The starting design is an antibody Fv modelled against an MPN domain-containing protein from a teleost fish. It sits across a largely helical patch, with heavy CDR3 at the centre and the other loops gathered around it.

Target sequence: MSEVELSCLAYVKMYLHASLFPRSSVNGLLLSSSLEEGSVCVTDCVPLLHSHLPLAMISQLALTQVDVWCSQTQQRIVGYYQANACLSNSSPTPVAFKMAEKIVEHYSNAVLLMIEGRKMSSGYRVPPIVVYEHKDSRWTLKDKHKIMLRQWEETRSIADQLLKSNDHTILVDFDSHLDDITKDWTNQKLNAKIMELASPANGNM

Starting design: VH: EVQLVQSGAEVKKPGESLRISCKGSGYTFTKYYISWVRQMPGKGLEWMGRIYPSNSKTNYSPSFQGHVTLSADKSISTAYLQWSSLKASDTAIYYCARLTPSIFEPMDSWGQGTLVTVSS VL: DIQMTQSPSSLSASVGDRVTITCRASQSVFYGLNWYQQKPGKAPKLLIYAAYYLQSGVPSRFSGRLSGTDFTLTISSLQPEDFATYYCQQSYSRPYTFGQGTKVEIK

The predicted pose of the binder on its target:
């Protein structure tokens, strides 16, 4: 089965990224530490930009630094995500295709993920995302049944809780790192908080 | 330890077919691209193409498109380079190399090379 | 195709010398450049990837640098085992292309 699985960590970070910059387009990279036959397992993401996404030079710098960090941490860039500023339009833009094309050149199972901004505010039961796969030199929409987010209800609850408590302001994207190099674009602090909330034994009292 | 072990030297005549092999061990074979690189006698290195063994997807250098075929048998962790009709100009050493899972795809492990001699 | 032009094509140097090899790309490859060392009768060996980063097990006397489309490999203090041919290779855009090589010989 050519399924795409999203971890709690990856989804929550994408959701918080889009929520942190609700009037801007945002983008980022999808990572995997667990490459399995016949599926793409997205285990984490790296928020990249929230301003002027078409700037290719900044995107190439970010790709390089994320790629090297992935090599050092036994991860791989497996895709790209974007949320458009216009909430009613979740179609990939030219910049999204350009970035996804670069990734698929080096990982043939790469995915392009678009966040459905209109559905983020609806409290909808299904994840507000669509995924494209690269097939026959084109990006085609992947069937919803092949997109798996295990424990979706718990994942949604964690995302809403962090947003409500303003913990999403901890999130650092690469844009913010360029303004202040002391900010950790790997988000180890935020990752630890998400993982603590996702643990079945967490807060076992 | 990561190893790529190639099949032995070959002596062929123009027009003959040939398939040489590259067997990977010490790592998960299906997680890495395999590239093939040609080195003609006394010359530099030329990238020929690559294959992703998991799905058999290939990319060829235009210089080799239609002249060679790349394949893999993931059940035995082996990649292949094949000619349907050799030319004298195919005389060279052929290396297989594993690509690091990276957007910059460095060739982090290389086979020992296979000398192919094509003479009339 | 992206052409990679190495200079010099060969050089003679003594043990302890600082050696610099230059590779110029015909168009931007950003950080997508790798360096390899090849000794006679042996397969190439990865030294540096993504223009800057040393492969595991490579001595710290090797370093990489870029400026625009110009890339340099520097050996800060040449050792006897460093006499070899060095290749740059861009991996930014297919087909991947190598420089013609730089042979480093003992003086």

Residues are numbered sequentially along each chain, not by an antibody scheme. Heavy CDR3 meets target Asp67 and His106, light-chain aromatics cover the target helix from Met57 to Val68, and heavy CDR1 and CDR2 reach the neighbouring loops. Every structure and binding effect here is a prediction model's presumably reasonable guess, and none has been measured.

## Trial 1: heavy Tyr33Lys and light Tyr31Arg

With heavy Tyr33Lys and light Tyr31Arg, the design is predicted to bind far more weakly than the start. In the two CDR1 loops, heavy Tyr33 hydrogen-bonds to the backbone of target Ser108, and light Tyr31 rests against target Thr64. The variant cannot be placed reliably. Flexible, charged chains may be poor replacements for these rings, though either substitution could be responsible.

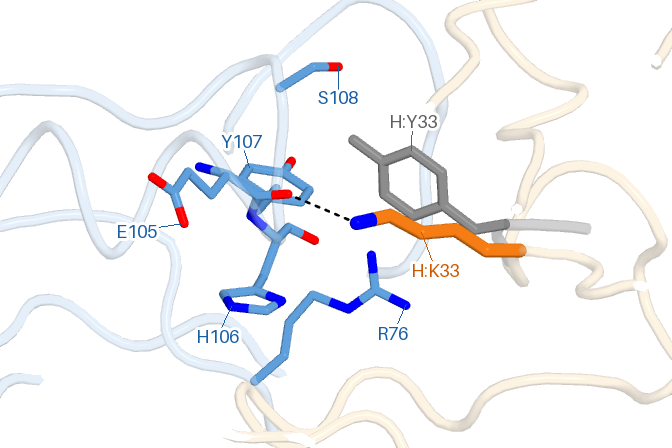
Heavy Tyr33Lys near target His106 and Ser108, with the old side chain gray, the new one orange and target residues blue. In every panel, a dashed line is a polar contact in that particular model; only those that persist from model to model count as bonds in the text.

## Trial 2: light Tyr92Phe

Light Tyr92Phe leaves predicted binding about the same, so the start remains the running best. This CDR3 tyrosine hydrogen-bonds through its backbone to target Lys102. Phenylalanine only grazes that residue and its neighbours, and heavy Lys31 loses its packing against target Leu35. The hydroxyl appears dispensable in this setting.

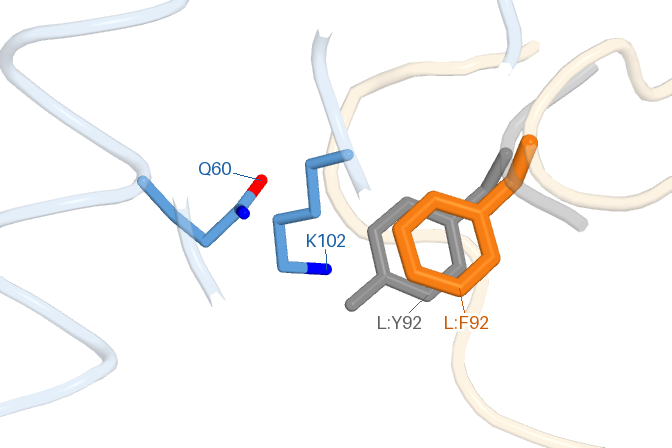
Light Tyr92Phe beside target Gln60 and Lys102.

## Trial 3: heavy Glu105Lys and light Tyr92Trp

Pairing heavy Glu105Lys with light Tyr92Trp gives a design predicted to bind much more weakly. Heavy Glu105, in CDR3, touches and hydrogen-bonds to target His106, while light Tyr92 bonds to target Lys102. No trustworthy arrangement emerges afterwards. The charge reversal, the bulkier ring or both may upset the fit.

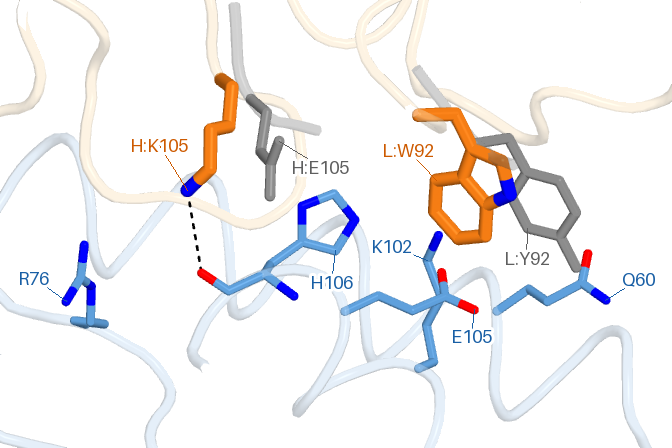
Light Tyr92Trp and heavy Glu105Lys with target Gln60, Lys102 and His106.

## Trial 4: heavy Arg50Ser and light Arg94Tyr

Heavy Arg50Ser and light Arg94Tyr together are predicted to weaken binding sharply. Both arginines, in heavy CDR2 and light CDR3, donate hydrogen bonds to the backbone of target Glu105. The new contacts are uncertain, but removing two long, positive side chains beside an acidic residue is plausibly costly.

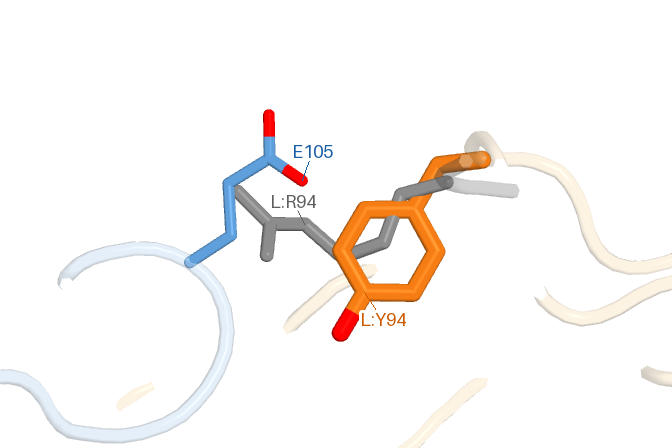
Light Arg94Tyr next to target Glu105.

## Trial 5: light Tyr31Lys and light Arg94Lys

The variant carrying light Tyr31Lys and Arg94Lys is predicted to bind far more weakly. The original residues meet target Thr64 and Glu105, respectively, and the lysines have no dependable placement. Lysine keeps arginine's charge but lacks its broad hydrogen-bonding tip, and it offers no flat face like tyrosine's. Either difference could matter.

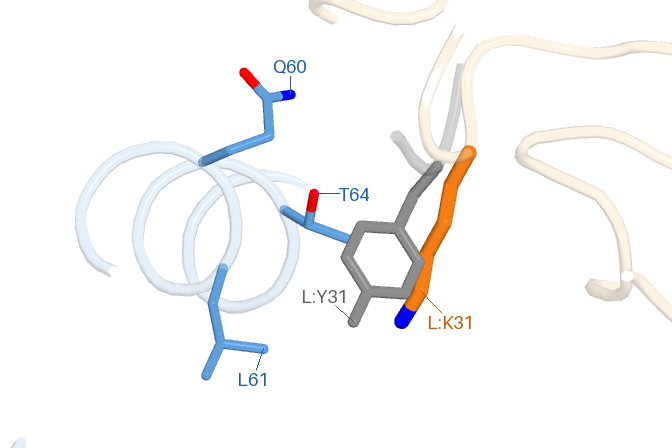
Light Tyr31Lys by target Gln60, Leu61 and Thr64.

## Trial 6: heavy Ile103Arg and heavy Glu105Asn

After heavy Ile103Arg and Glu105Asn, the antibody is predicted to bind much more weakly. Heavy Ile103 nestles among target Leu63, Asp67 and His106, with backbone hydrogen bonds to the latter two, and heavy Glu105 also engages that histidine. The altered complex is too uncertain to read. A long, charged arginine probably suits this snug site badly, although the asparagine may contribute.

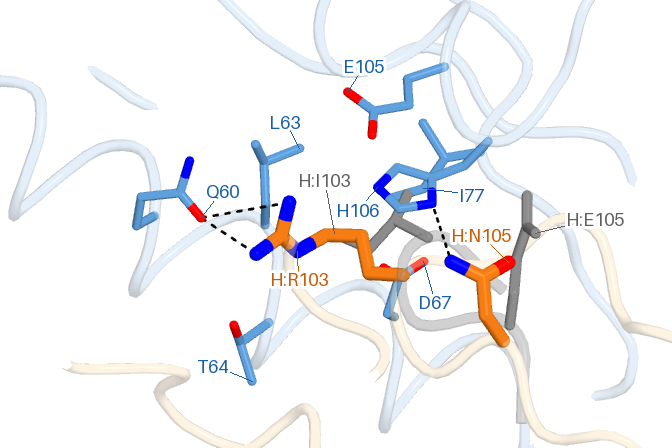
Heavy Ile103Arg and Glu105Asn among target Leu63, Asp67, Ile77 and His106.

## Trial 7: heavy Lys57Arg

Heavy Lys57Arg makes no appreciable difference to predicted binding, and the start is still the running best. The CDR2 lysine skims target Ser108 and His134, whereas arginine settles against Ser108 and hydrogen-bonds to its backbone. A bond at the rim may do little more than replace one with water.

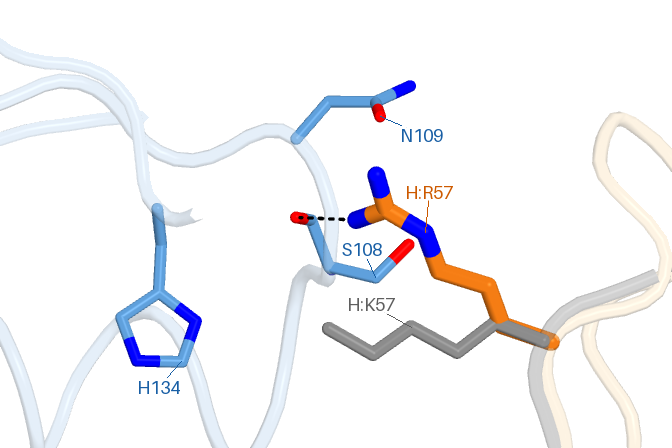
Heavy Lys57Arg near target Ser108, Asn109 and His134.

## Trial 8: heavy Pro101Gln

With heavy Pro101Gln, the design is predicted to bind more tightly and becomes the running best. Proline and glutamine both lie against target Arg76, so the contacts do not explain the gain. One possibility is that removing proline's backbone constraint lets heavy CDR3 settle more comfortably.

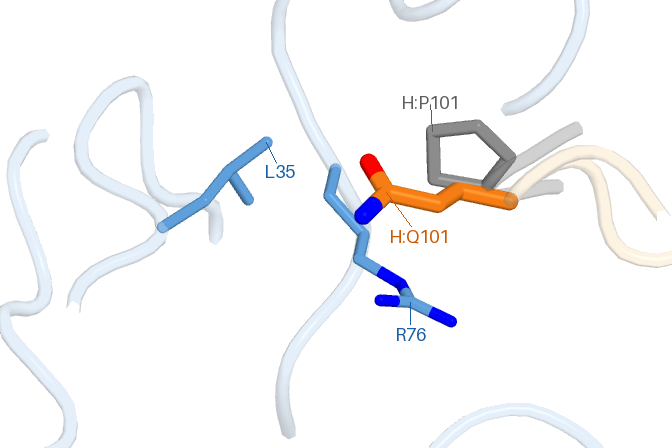
Heavy Pro101Gln with target Leu35 and Arg76.

## Trial 9: light Tyr31Ile

Adding light Tyr31Ile yields a design predicted to bind more weakly than the running best. Isoleucine keeps the contact with target Thr64, and heavy Thr30 gains one with target Glu37, so no lost contact accounts for the decline. A broad ring may cover this helix surface better than a short, branched chain.

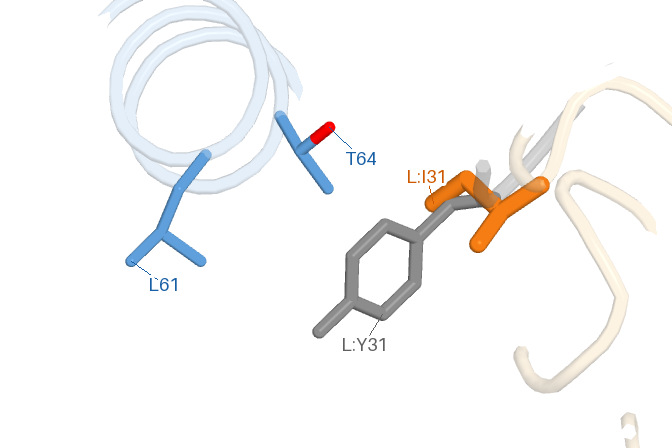
Light Tyr31Ile beside target Leu61 and Thr64.

## Trial 10: heavy Gln101Pro and light Tyr92Glu

Heavy Gln101Pro restores the proline alongside light Tyr92Glu, and the result is predicted to bind more weakly. Heavy position 101 still meets target Arg76. Light Tyr92, which only brushes target Gln60 and Lys102 in the running best, gives way to a glutamate that forms a salt bridge with that lysine. Undoing the earlier gain could explain the loss, leaving the bridge's own value unclear. Heavy Gln101 and light Tyr92 stay.

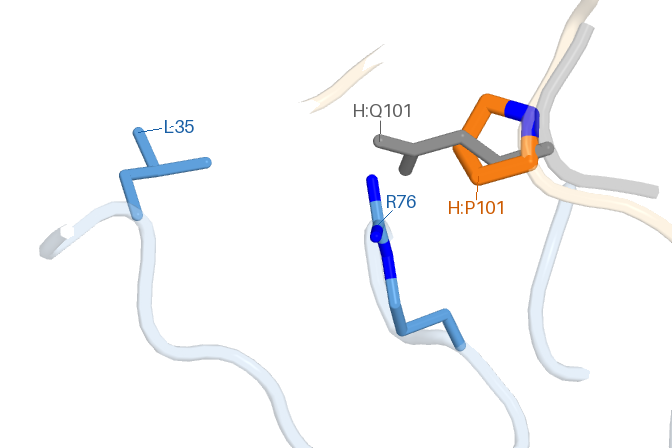
Heavy Gln101Pro with target Leu35 and Arg76.

## Trial 11: heavy Ser102Thr and light Phe30Arg

Far weaker binding is predicted for heavy Ser102Thr combined with light Phe30Arg. The heavy CDR3 serine hydrogen-bonds to target Asp67, and the light CDR1 phenylalanine leans on target Gln60. The variant finds no convincing position on the target. Threonine's branch might crowd the loop, or arginine might fail to replace the aromatic surface.

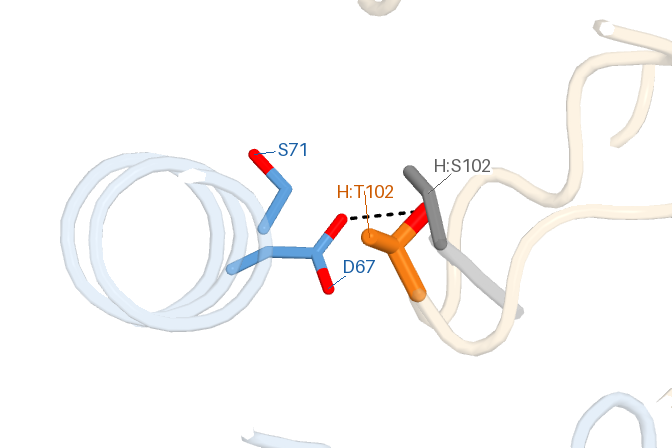
Heavy Ser102Thr near target Asp67 and Ser71.

## Trial 12: heavy Ser102Met and light Arg94Leu

Heavy Ser102Met and light Arg94Leu produce a design predicted to bind more tightly, and both join heavy Gln101 in the running best. Methionine trades serine's hydrogen bond to target Asp67 for packing along target Asp67, Val68 and Ser71, while its backbone bonds to target His106. Light position 94 has only glancing contact with target Glu105, both before and after.

The surroundings adjust too. Heavy Tyr33 and Gln101 gain contacts with target His106, heavy Ile103 reaches target Ile77 but loses its backbone bond to the histidine, and heavy Phe104 eases off target Asp67. Methionine's reach along the helix is a likely explanation, though the leucine's share is unresolved.

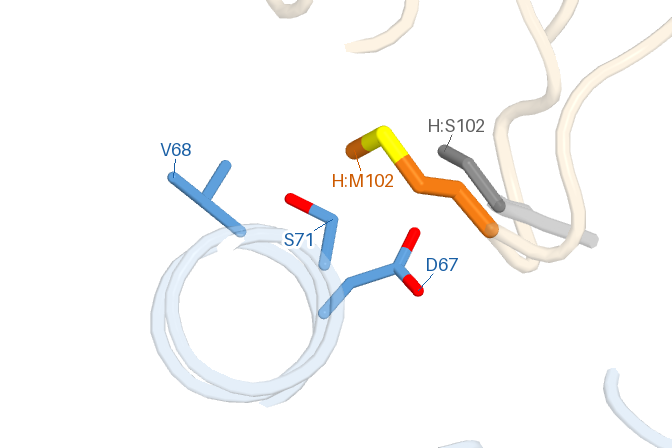
Heavy Ser102Met alongside target Asp67, Val68 and Ser71.

## Trial 13: heavy Tyr33Trp and heavy Glu105Gln

With heavy Tyr33Trp and Glu105Gln added, the antibody is predicted to bind more tightly, so both carry forward. Tyrosine by now rests against target His106, and tryptophan keeps that contact while adding a hydrogen bond to its backbone. Glutamine largely lets go of the same histidine, which glutamate had touched and hydrogen-bonded.

Heavy Arg50 and Ile103 gain hydrogen bonds to target His106 as heavy Gln101 and Met102 lose theirs. Heavy Phe104 returns to target Asp67, and light Tyr49 loses its packing with target Val68. The pair may give a better arrangement around the histidine, but neither substitution can take sole credit.

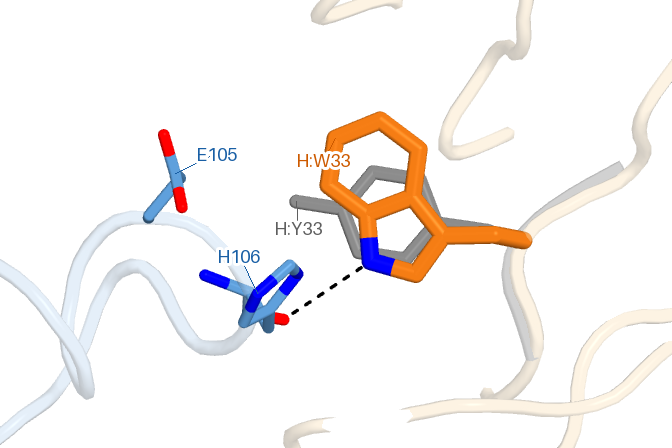
Heavy Tyr33Trp beside target Glu105 and His106.

## Trial 14: heavy Met102Thr

On its own, heavy Met102Thr is predicted to make the design bind far more weakly. Methionine spans target Asp67, Val68 and Ser71, while threonine reaches only Asp67. Heavy Phe104 also loses target Leu63 and Lys102, and light Tyr92 shifts its packing from target Gln60 to Lys102. New contacts between heavy Gln105 and target His106 do not compensate. The short, branched side chain seems both to cover less helix and to disturb its neighbours.

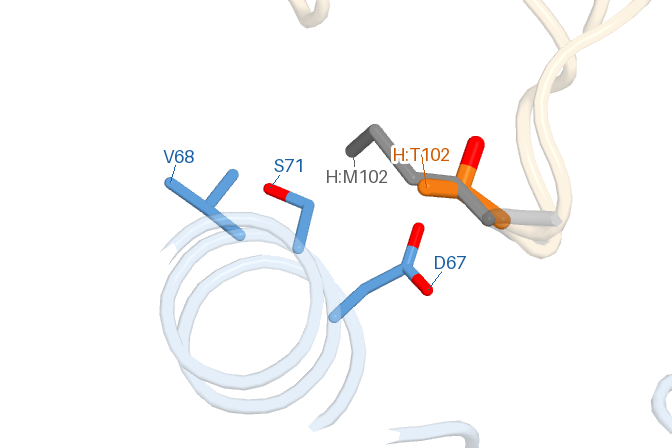
Heavy Met102Thr alongside target Asp67, Val68 and Ser71.

## The resulting design

The best design overall comes from trial 13. It carries heavy Tyr33Trp, Pro101Gln, Ser102Met and Glu105Gln, plus light Arg94Leu. It is predicted to bind far more tightly than the start, and its interface is modelled with confidence.

Final design: VH: EVQLVQSGAEVKKPGESLRISCKGSGYTFTKYWISWVRQMPGKGLEWMGRIYPSNSKTNYSPSFQGHVTLSADKSISTAYLQWSSLKASDTAIYYCARLTQMIFQPMDSWGQGTLVTVSS VL: DIQMTQSPSSLSASVGDRVTITCRASQSVFYGLNWYQQKPGKAPKLLIYAAYYLQSGVPSRFSGRLSGTDFTLTISSLQPEDFATYYCQQSYSLPYTFGQGTKVEIK

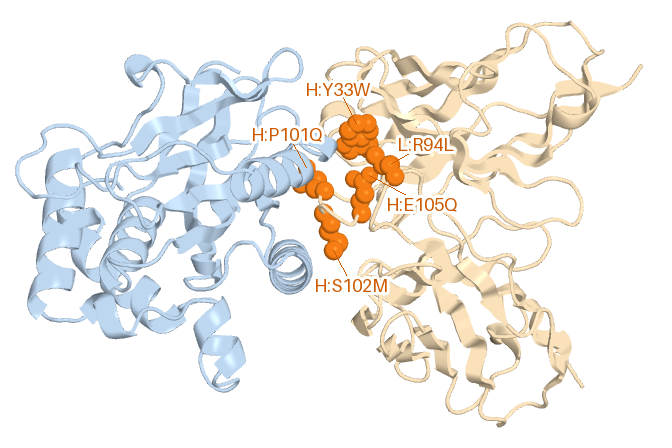
The whole final complex, with the target pale blue, the binder pale orange and side chains that differ from the start as orange spheres.

## What this target wants

The predictions favor a hydrophobic heavy CDR3 tip. Heavy Met102 lies along the target helix, while heavy Ile103 and Phe104 fit around target Asp67 and Lys102, with backbone hydrogen bonds serving the aspartate. Just before the tip, glutamine is preferred to proline at heavy 101.

Around this core, the favored design places a large aromatic at heavy 33 and a hydrogen-bonding arginine at heavy 50, both facing target His106. Light-chain aromatics at 30, 31, 53 and 92 cover the target's Met57 to Val68 stretch. Neutral residues at heavy 105 and light 94 are compatible with tighter predicted binding, though neither is tested alone.

The clearest things to avoid are threonine at heavy 102 and isoleucine at light 31. Every variant that replaces an aromatic or hydrophobic contact with lysine or arginine also fares badly, always alongside a second substitution. An extra hydrogen bond at the rim does not by itself ensure tighter predicted binding.